The surface this antibody Fv covers on a bacterial polymerase beta nucleotidyltransferase domain-containing protein runs along a helix, through the following loop and onto a strand. Exposed hydrophobic side chains lie there among polar and charged ones, many of them acidic.

Target sequence: MAIEERIRRQIMEIMRKNPEVLRVTLFGSRARGDESARSDIDLAVKAPALSQRKWLELVMSLEQMDTLLPIDVVRWEEAPTDLKSKITQEGKVLYERS

Starting Fv: VH: QVQLQESGPGLVKPSETLSLTCTVSGFSISYGIFHWVRQAPGKGLEWLGVISGGGSTLYNTPFTSRLTISVDTSKNQFSLKLSSVTAADTAVYYCARTAHYGTLHWGQGTLVTVSS VL: EIVLTQSPDFQSVTPKEKVTITCRASQSVGKDLHWYQQKPDQSPKLLIKHASILQSGIPSRFSGSGSGTDFTLTINSLEAEDAATYYCQQSDSAPITFGQGTKLEIK

Computed backbone of the complex, before any changes:
């Protein structure tokens, strides 16, 4: 598993509290499968309806998860085109609202 | 190693605009959240506002009419503009990045004096 | 907005004594409370993160405790170099906020 279950559960808890989030995608080395144990967790979050304040609070929650690994978060709607292409090509969806 | 360095004029005239830039190295500004915090001489820390790499901002309420924070991802920099300054805006200005557990990783700070 | 109130504002202390500084939040911040030390002409230096985790490179005489609304920074066996101003900071909610500071001086 590219990220441990304990971290996945924390992501799911945060997403349940934030119904405006449509998708969370893991990207970077952990999505490609070439990560080391200390590699960052790179997350792309699609949440077009989230206000600026709620977006910043969501990022704070994600970055403060109980883990020693660095968490890097990007908002899908604000990501540069090159980064969107990378996420689309290599990303693994961790959460998607049904 | 992540480093943040503030730059800009150390002296600004009253009624003019205070303008500062924070240069980030060792970390891509496209991720995360970046802050401006200031400290008047002999006073406590005052949070001014925050920006994400994508440009989402939040400003402290007293500053909403005067403060603009912006980001330039091609230069890995974010900036502060504070308009209509007075002597009360004299302070050390810090840029900072949100780090592990929501702590702050601070720049060195730069003193800006508002004086005629 | 979450208000952080530190106590005391100022304390003059004797070397080798135990010092306790408190931070009370106006609403629960869980464990999202951090402690910084600031010396004159320096940026704040992180001491304690997540209420009780000692930052790498910080002497073990520093410790933190608490959760919710009541937090404590403890310095066991104070040293002269610990004369500084100490701030708590919460990261539970935007905007982030700081306590008003506690200045420690050596007798």
């Amino acid at each position: 598993m590219a990220i441990e279950e304990r971290i996945r559960r924390q992501i799911m808890e945060i997403m349940r509290k934030n119904p405006e989030v449509l998708r969370v995608t893991l990207f970077g080395s952990r999505a490609r499968g070439d990560e080391s144990a200390r590699s960052d967790i790179d997350l792309a979050v699609k949440a077009p309806a989230l206000s600026q304040r709620k977006w910043l609070e969501l990022v704070m929650s994600l970055e403060q998860m109980d883990t020693l690994l660095p968490i890097d978060v990007v908002r899908w709607e604000e990501a540069p085109t090159d980064l969107k292409s990378k996420i689309t090509q290599e990303g693994k969806v961790l959460y998607e609202r049904s | 190693q992540v480093q943040l360095q503030e730059s800009g004029p150390g002296l600004v005239k009253p009624s003019e605009t205070l303008s500062l830039t924070c240069t980030v190295s060792g970390f891509s500004i496209s991720y995360g959240i970046f802050h401006w915090v200031r400290q008047a001489p002999g006073k406590g820390l005052e949070w001014l506002g925050v920006i994400s790499g994508g440009g989402s901002t939040l400003y402290n309420t007293p500053f909403t009419s005067r403060l603009t924070i912006s980001v330039d991802t091609s230069k890995n920099q974010f900036s502060l503009k504070l308009s209509s300054v007075t002597a009360a805006d004299t302070a050390v200005y810090y840029c900072a990045r949100t780090a592990h557990y929501g702590t702050l990783h601070w720049g060195q700070g730069t003193l800006v004096t508002v004086s005629s | 907005e979450i208000v952080l109130t530190q106590s005391p504002d100022f304390q003059s202390v004797t070397p080798k004594e135990k010092v306790t500084i408190t931070c009370r939040a106006s609403q629960s911040v869980g464990k999202d409370l951090h402690w910084y030390q600031q010396k004159p002409d320096q940026s704040p230096k992180l001491l304690i993160k997540h209420a009780s985790i000692l930052q790498s490179g910080i002497p073990s005489r520093f410790s933190g405790s608490g959760s919710g609304t009541d937090f404590t920074l403890t310095i066991n066996s104070l040293e002269a170099e610990d004369a500084a101003t100490y701030y708590c900071q919460q990261s539970d909610s935007a905007p982030i906020t700081f306590g008003q500071g506690t200045k420690l001086e050596i007798k």

All structures and binding outcomes described here come from calculation, and none has been measured. Residues are numbered sequentially along each chain, and each variant is compared with its parent, the best design up to that point.

The first variant carries light-chain S91D in CDR-L3, where serine hydrogen-bonds to target Gln64 through both backbone and side chain. Computed binding goes down sharply, and the Fv has no reliable placement. A carboxylate cannot donate a hydrogen bond as the hydroxyl can, and its charge probably suits this acidic surface poorly.

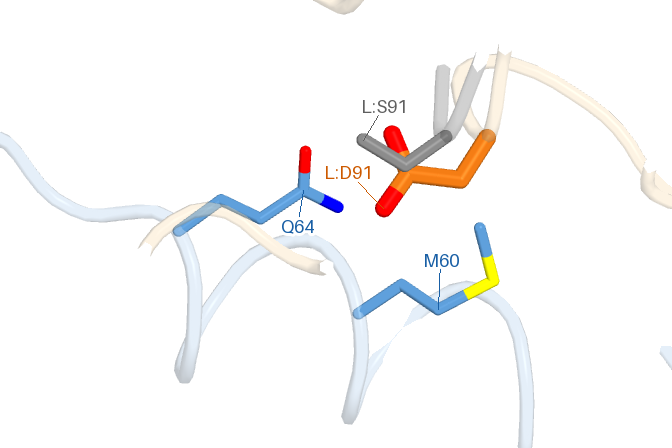
Light-chain S91D laid onto the parent's pose, with the old side chain gray, the new one orange, and target Met60 and Gln64 blue. Each close-up shows one of several predicted models, with close polar atoms joined by dashes; some don't hold up in repeat predictions, and the text doesn't count them.

In the same loop, light-chain S93Y replaces a serine that only grazes target Met60. The calculation strongly disfavors it. No dependable complex emerges, perhaps because the ring needs more room than the helix leaves.

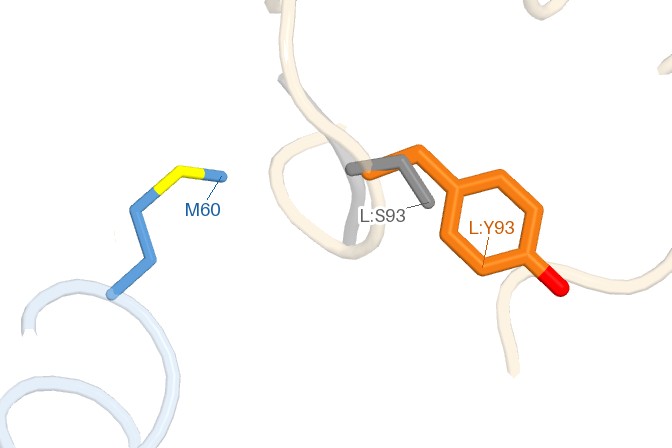
Light-chain S93Y beside target Met60.

Heavy-chain S56K alters a CDR-H2 serine that rests against target Gln52 and hydrogen-bonds to Glu78. Computed binding falls steeply, leaving the pose uncertain. Although lysine could in principle pair with glutamate, its length may be hard to accommodate where a short hydroxyl already reaches.

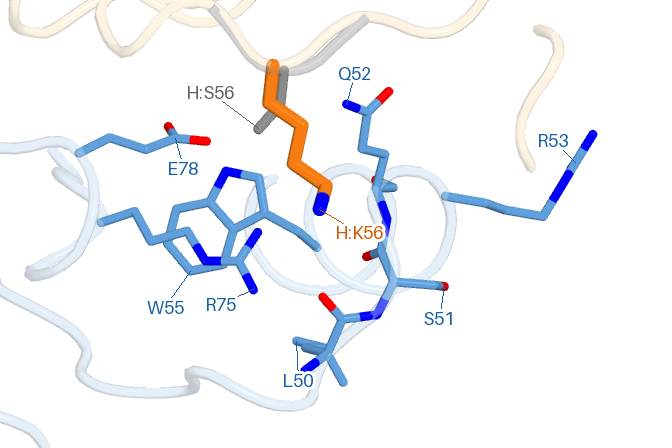
Heavy-chain S56K laid onto the parent's pose, near target Gln52, Arg53, Trp55, Arg75 and Glu78.

Light-chain D32Y, in CDR-L1, replaces an aspartate in marginal contact with target Gln64. This variant is favored by the calculation and becomes the parent. The tyrosine lies against Gln64, and the gain plausibly comes from covering the glutamine with a broad ring, removing a negative charge, or both.

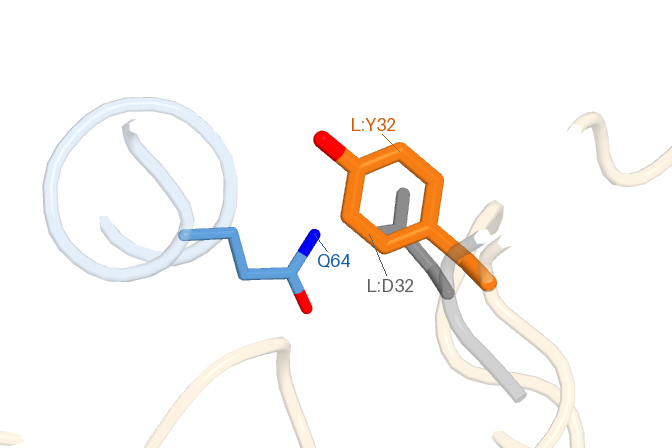
Light-chain D32Y beside target Gln64.

In this parent, heavy-chain Ser52 of CDR-H2 lightly touches target Trp55, Leu56 and Glu78. With S52D, computed binding goes far down and no clear pose remains. A carboxylate between hydrophobic side chains and another acid would probably be both poorly solvated and repelled.

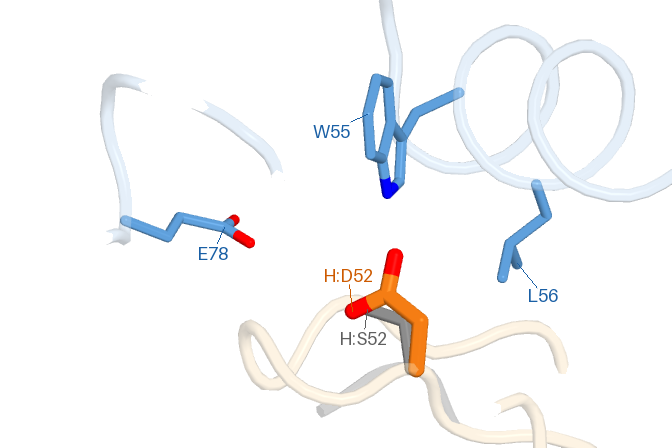
Heavy-chain S52D laid onto the parent's pose, with target Trp55, Leu56 and Glu78.

Heavy-chain S52F presents the same neighbors with an aromatic ring. It is heavily disfavored by the calculation, again without a trustworthy pose. Phenylalanine suits tryptophan and leucine chemically, so its rigid bulk is the likelier problem.

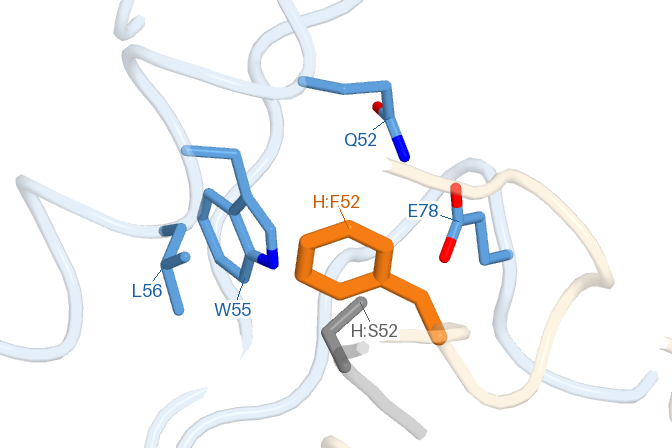
Heavy-chain S52F among target Gln52, Trp55, Leu56 and Glu78.

Heavy-chain S30G removes a CDR-H1 side chain at the fringe of target Val73 and Val74, on the strand. Computed binding goes down. Glycine keeps only a faint contact with Val73, and since little contact is lost, added loop flexibility may contribute.

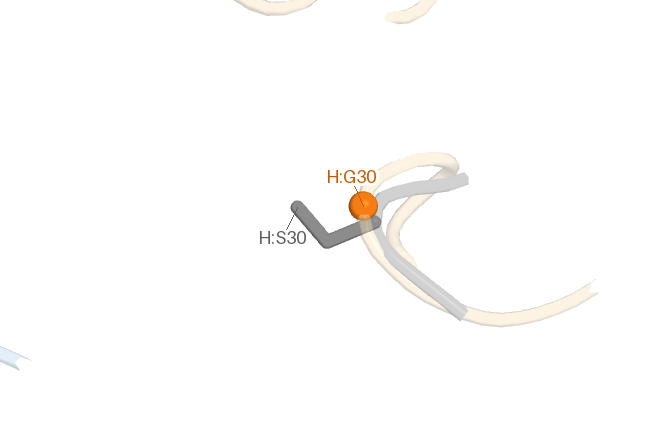
Heavy-chain S30G, with no target residue near enough to be drawn.

The next variant combines heavy-chain G32Y, S56Y and G102I, one change in each CDR. Gly32 skims target Glu63 and Val73, Ser56 now sits against target Gln52 and Leu56, and Gly102 just reaches target Gln64. The calculation disfavors the set by a wide margin and cannot place the Fv with confidence. All three changes add bulk, which suggests crowding, but none can be singled out.

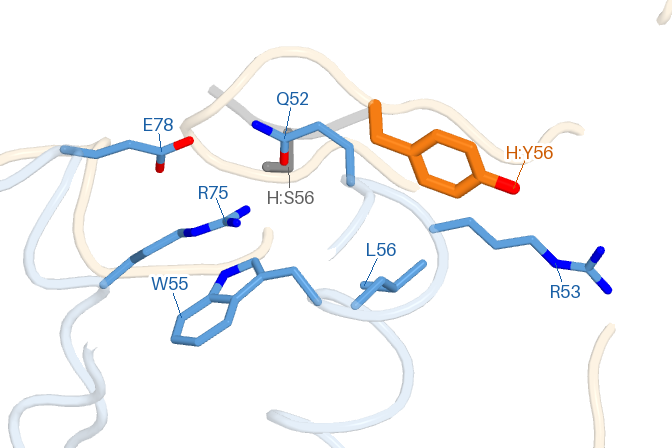
Heavy-chain S56Y with target Gln52, Arg53, Trp55, Leu56, Arg75 and Glu78.

Another combination joins heavy-chain Y31S and L58N to light-chain Y32D. Heavy-chain Tyr31 lies on target Asp72 and Val73, heavy-chain Leu58 brushes target Arg53 and Leu56, and light-chain Tyr32 covers target Gln64. Computed binding drops greatly, with no settled pose. Undoing the earlier light-chain gain probably explains part of this, and the smaller, polar heavy-chain replacements may give up further packing.

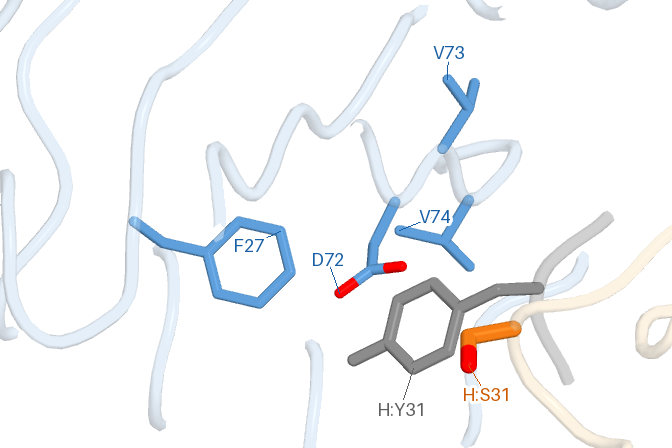
Heavy-chain Y31S laid onto the parent's pose, with target Phe27, Asp72, Val73 and Val74.

Heavy-chain G54A adds a methyl group to a CDR-H2 glycine that scarcely meets target Glu78. The variant is strongly disfavored by the calculation, and its placement is unreliable. So slight a contact does not explain the loss; the turn may need backbone angles that only glycine readily adopts.

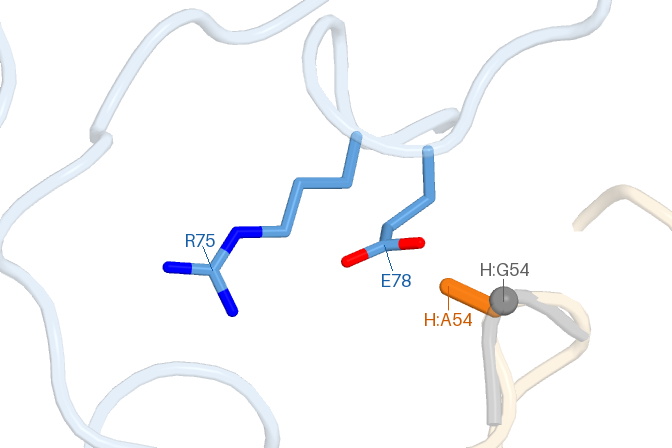
Heavy-chain G54A near target Arg75 and Glu78.

Heavy-chain I33Q, S52L and G55N come together. Ile33, in CDR-H1, presses on target Leu56 and Val59, while Ser52 has its light contacts with target Trp55, Leu56 and Glu78, and Gly55 grazes target Gln52 and Glu78. Computed binding goes down, although new contacts form. Gln33 keeps target Val59 and hydrogen-bonds to Glu63, Leu52 nestles against target Trp55, Leu56 and Val59, and Asn55 meets target Glu78. Light-chain Ala94 also gains target Leu56. Burying polar amides or straining the loop may outweigh these additions, though the changes cannot be separated.

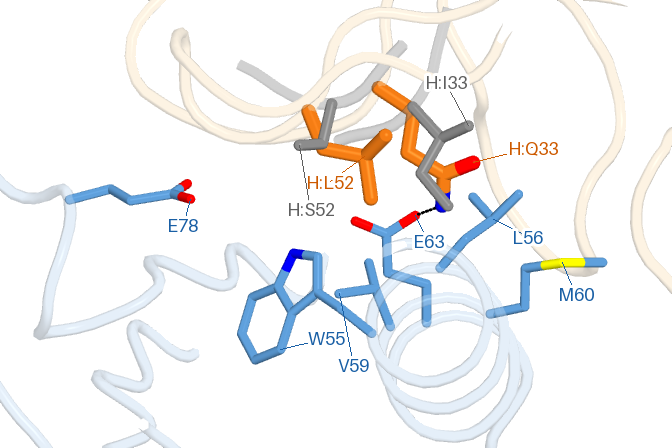
Heavy-chain I33Q and S52L with target Trp55, Leu56, Val59, Met60, Glu63 and Glu78.

Heavy-chain F34W enlarges a CDR-H1 residue that has no lasting contact with the target. Computed binding goes up, and this variant becomes the parent, retaining light-chain Tyr32. Tryptophan makes no steady contact either, but the interface shifts. Heavy-chain Phe27 settles on target Asp72, heavy-chain Gly32 forms a backbone-to-backbone hydrogen bond with target Val73, and heavy-chain Thr98 meets target Glu63. Light-chain Ala94 loses its backbone hydrogen bond to target Arg53. The larger ring probably works from within the Fv, positioning CDR-H1 against the strand.

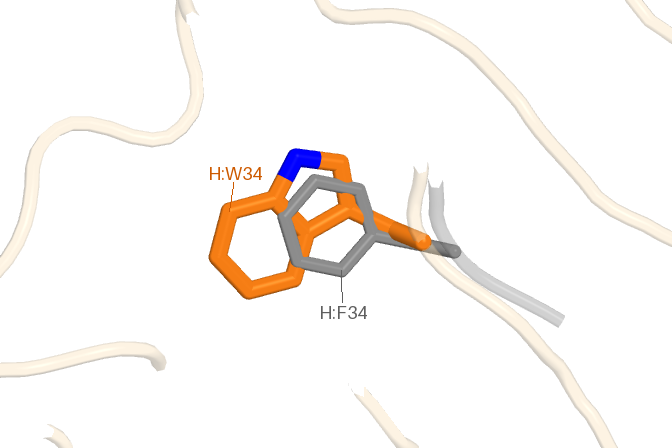
Heavy-chain F34W, with no target residue near enough to be drawn.

Heavy-chain Y31M and G54H are then combined with light-chain Y32H. Heavy-chain Tyr31 now spans target Phe27, Asp72, Val73 and Val74, and heavy-chain Gly54 remains at the edge of target Glu78. Light-chain Tyr32 both covers target Gln64 and hydrogen-bonds to its backbone. The calculation strongly disfavors the variant and yields no convincing complex. Given G54A, losing the glycine may be enough, though replacing the tyrosines could add to the cost.

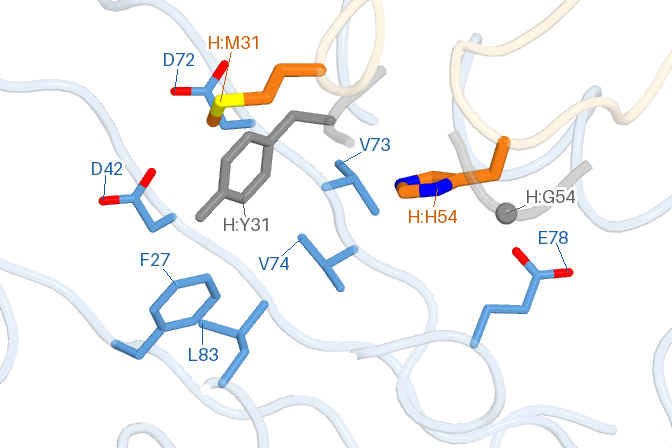
Heavy-chain Y31M and G54H with target Phe27, Asp72, Val73, Val74, Glu78 and Leu83.

Heavy-chain S52E and G54H accompany the light-chain framework change K49Y. The original residues all make glancing contacts: Ser52 with target Trp55, Leu56 and Glu78, Gly54 with target Glu78, and Lys49 with target Leu68. Computed binding goes down steeply and the pose is unresolved. An acid at position 52 and loss of Gly54 are each costly alone, so both are plausible causes, while the effect of K49Y is unknown.

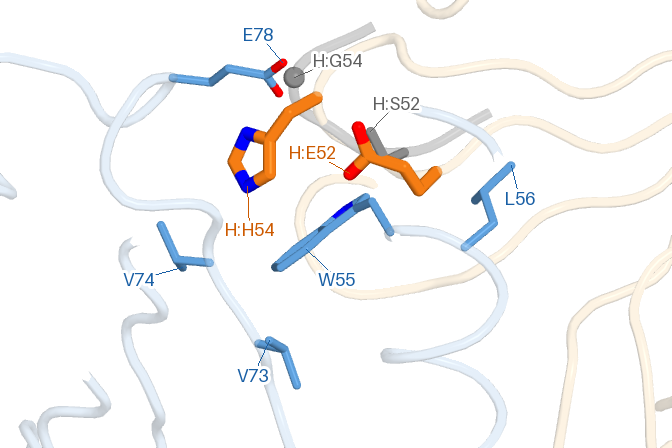
Heavy-chain S52E and G54H with target Trp55, Leu56, Val73, Val74 and Glu78.

Heavy-chain Y31F is combined with light-chain D92N and P95L. The tyrosine lies across target Phe27, Asp72, Val73 and Val74, whereas neither CDR-L3 residue touches the target consistently. The calculation favors this variant, and all three changes are kept. Heavy-chain Phe31 holds the same partners and adds target Leu83, light-chain Leu95 leans on target Arg53, and light-chain Asn92 still has no steady partner. Light-chain Ser93 gains a hydrogen bond to target Glu57. In CDR-H3, Thr98 moves from target Glu63 to Met60, and His100 shifts its hydrogen bond from the backbone of target Leu68 to that of Thr67. Better nonpolar packing and reduced negative charge could both help, but no change is tested alone.

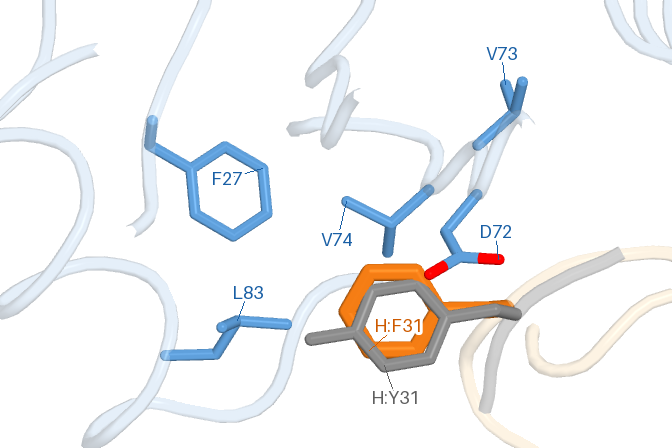
Heavy-chain Y31F with target Phe27, Asp72, Val73, Val74 and Leu83.

This variant is the best overall, with a confidently predicted interface and computed binding far above the start. It carries heavy-chain Y31F and F34W with light-chain D32Y, D92N and P95L.

Final Fv: VH: QVQLQESGPGLVKPSETLSLTCTVSGFSISFGIWHWVRQAPGKGLEWLGVISGGGSTLYNTPFTSRLTISVDTSKNQFSLKLSSVTAADTAVYYCARTAHYGTLHWGQGTLVTVSS VL: EIVLTQSPDFQSVTPKEKVTITCRASQSVGKYLHWYQQKPDQSPKLLIKHASILQSGIPSRFSGSGSGTDFTLTINSLEAEDAATYYCQQSNSALITFGQGTKLEIK

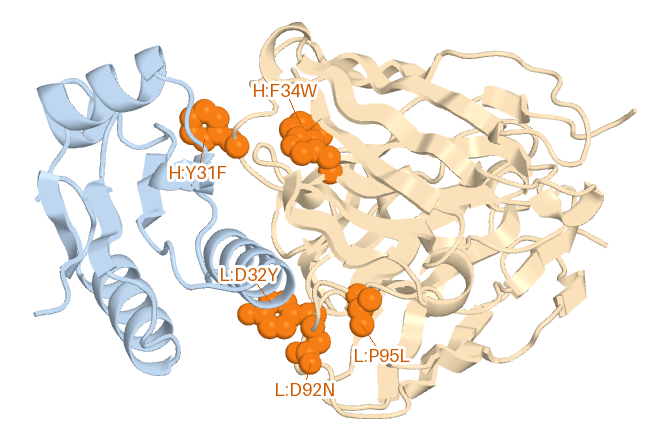
The final complex, with the target pale blue, the Fv pale orange and side chains that differ from the start as orange spheres.

At the target's strand, the predictions favor an aromatic ring at heavy-chain 31, backbone pairing through heavy-chain Gly32, and tryptophan at heavy-chain 34. Target Asp72 is met by heavy-chain Phe27 and a salt bridge from heavy-chain Arg97. Along the helix, the preferred design sets nonpolar heavy-chain Ile33 against target Leu56 and Val59, and leucines at heavy-chain 58 and light-chain 95 against target Arg53. Target Gln64 is best served by tyrosine at light-chain 32 and a hydrogen-bonding serine at light-chain 91, while heavy-chain His100 and Tyr101 hydrogen-bond to the adjoining target loop.

Between these anchors, the predictions favor small, uncharged residues: glycine at heavy-chain 54, and serine at heavy-chain 30, 52 and 56 and light-chain 93. They argue against acids at heavy-chain 52 or light-chain 91, aromatic rings at heavy-chain 52 or light-chain 93, and lysine at heavy-chain 56.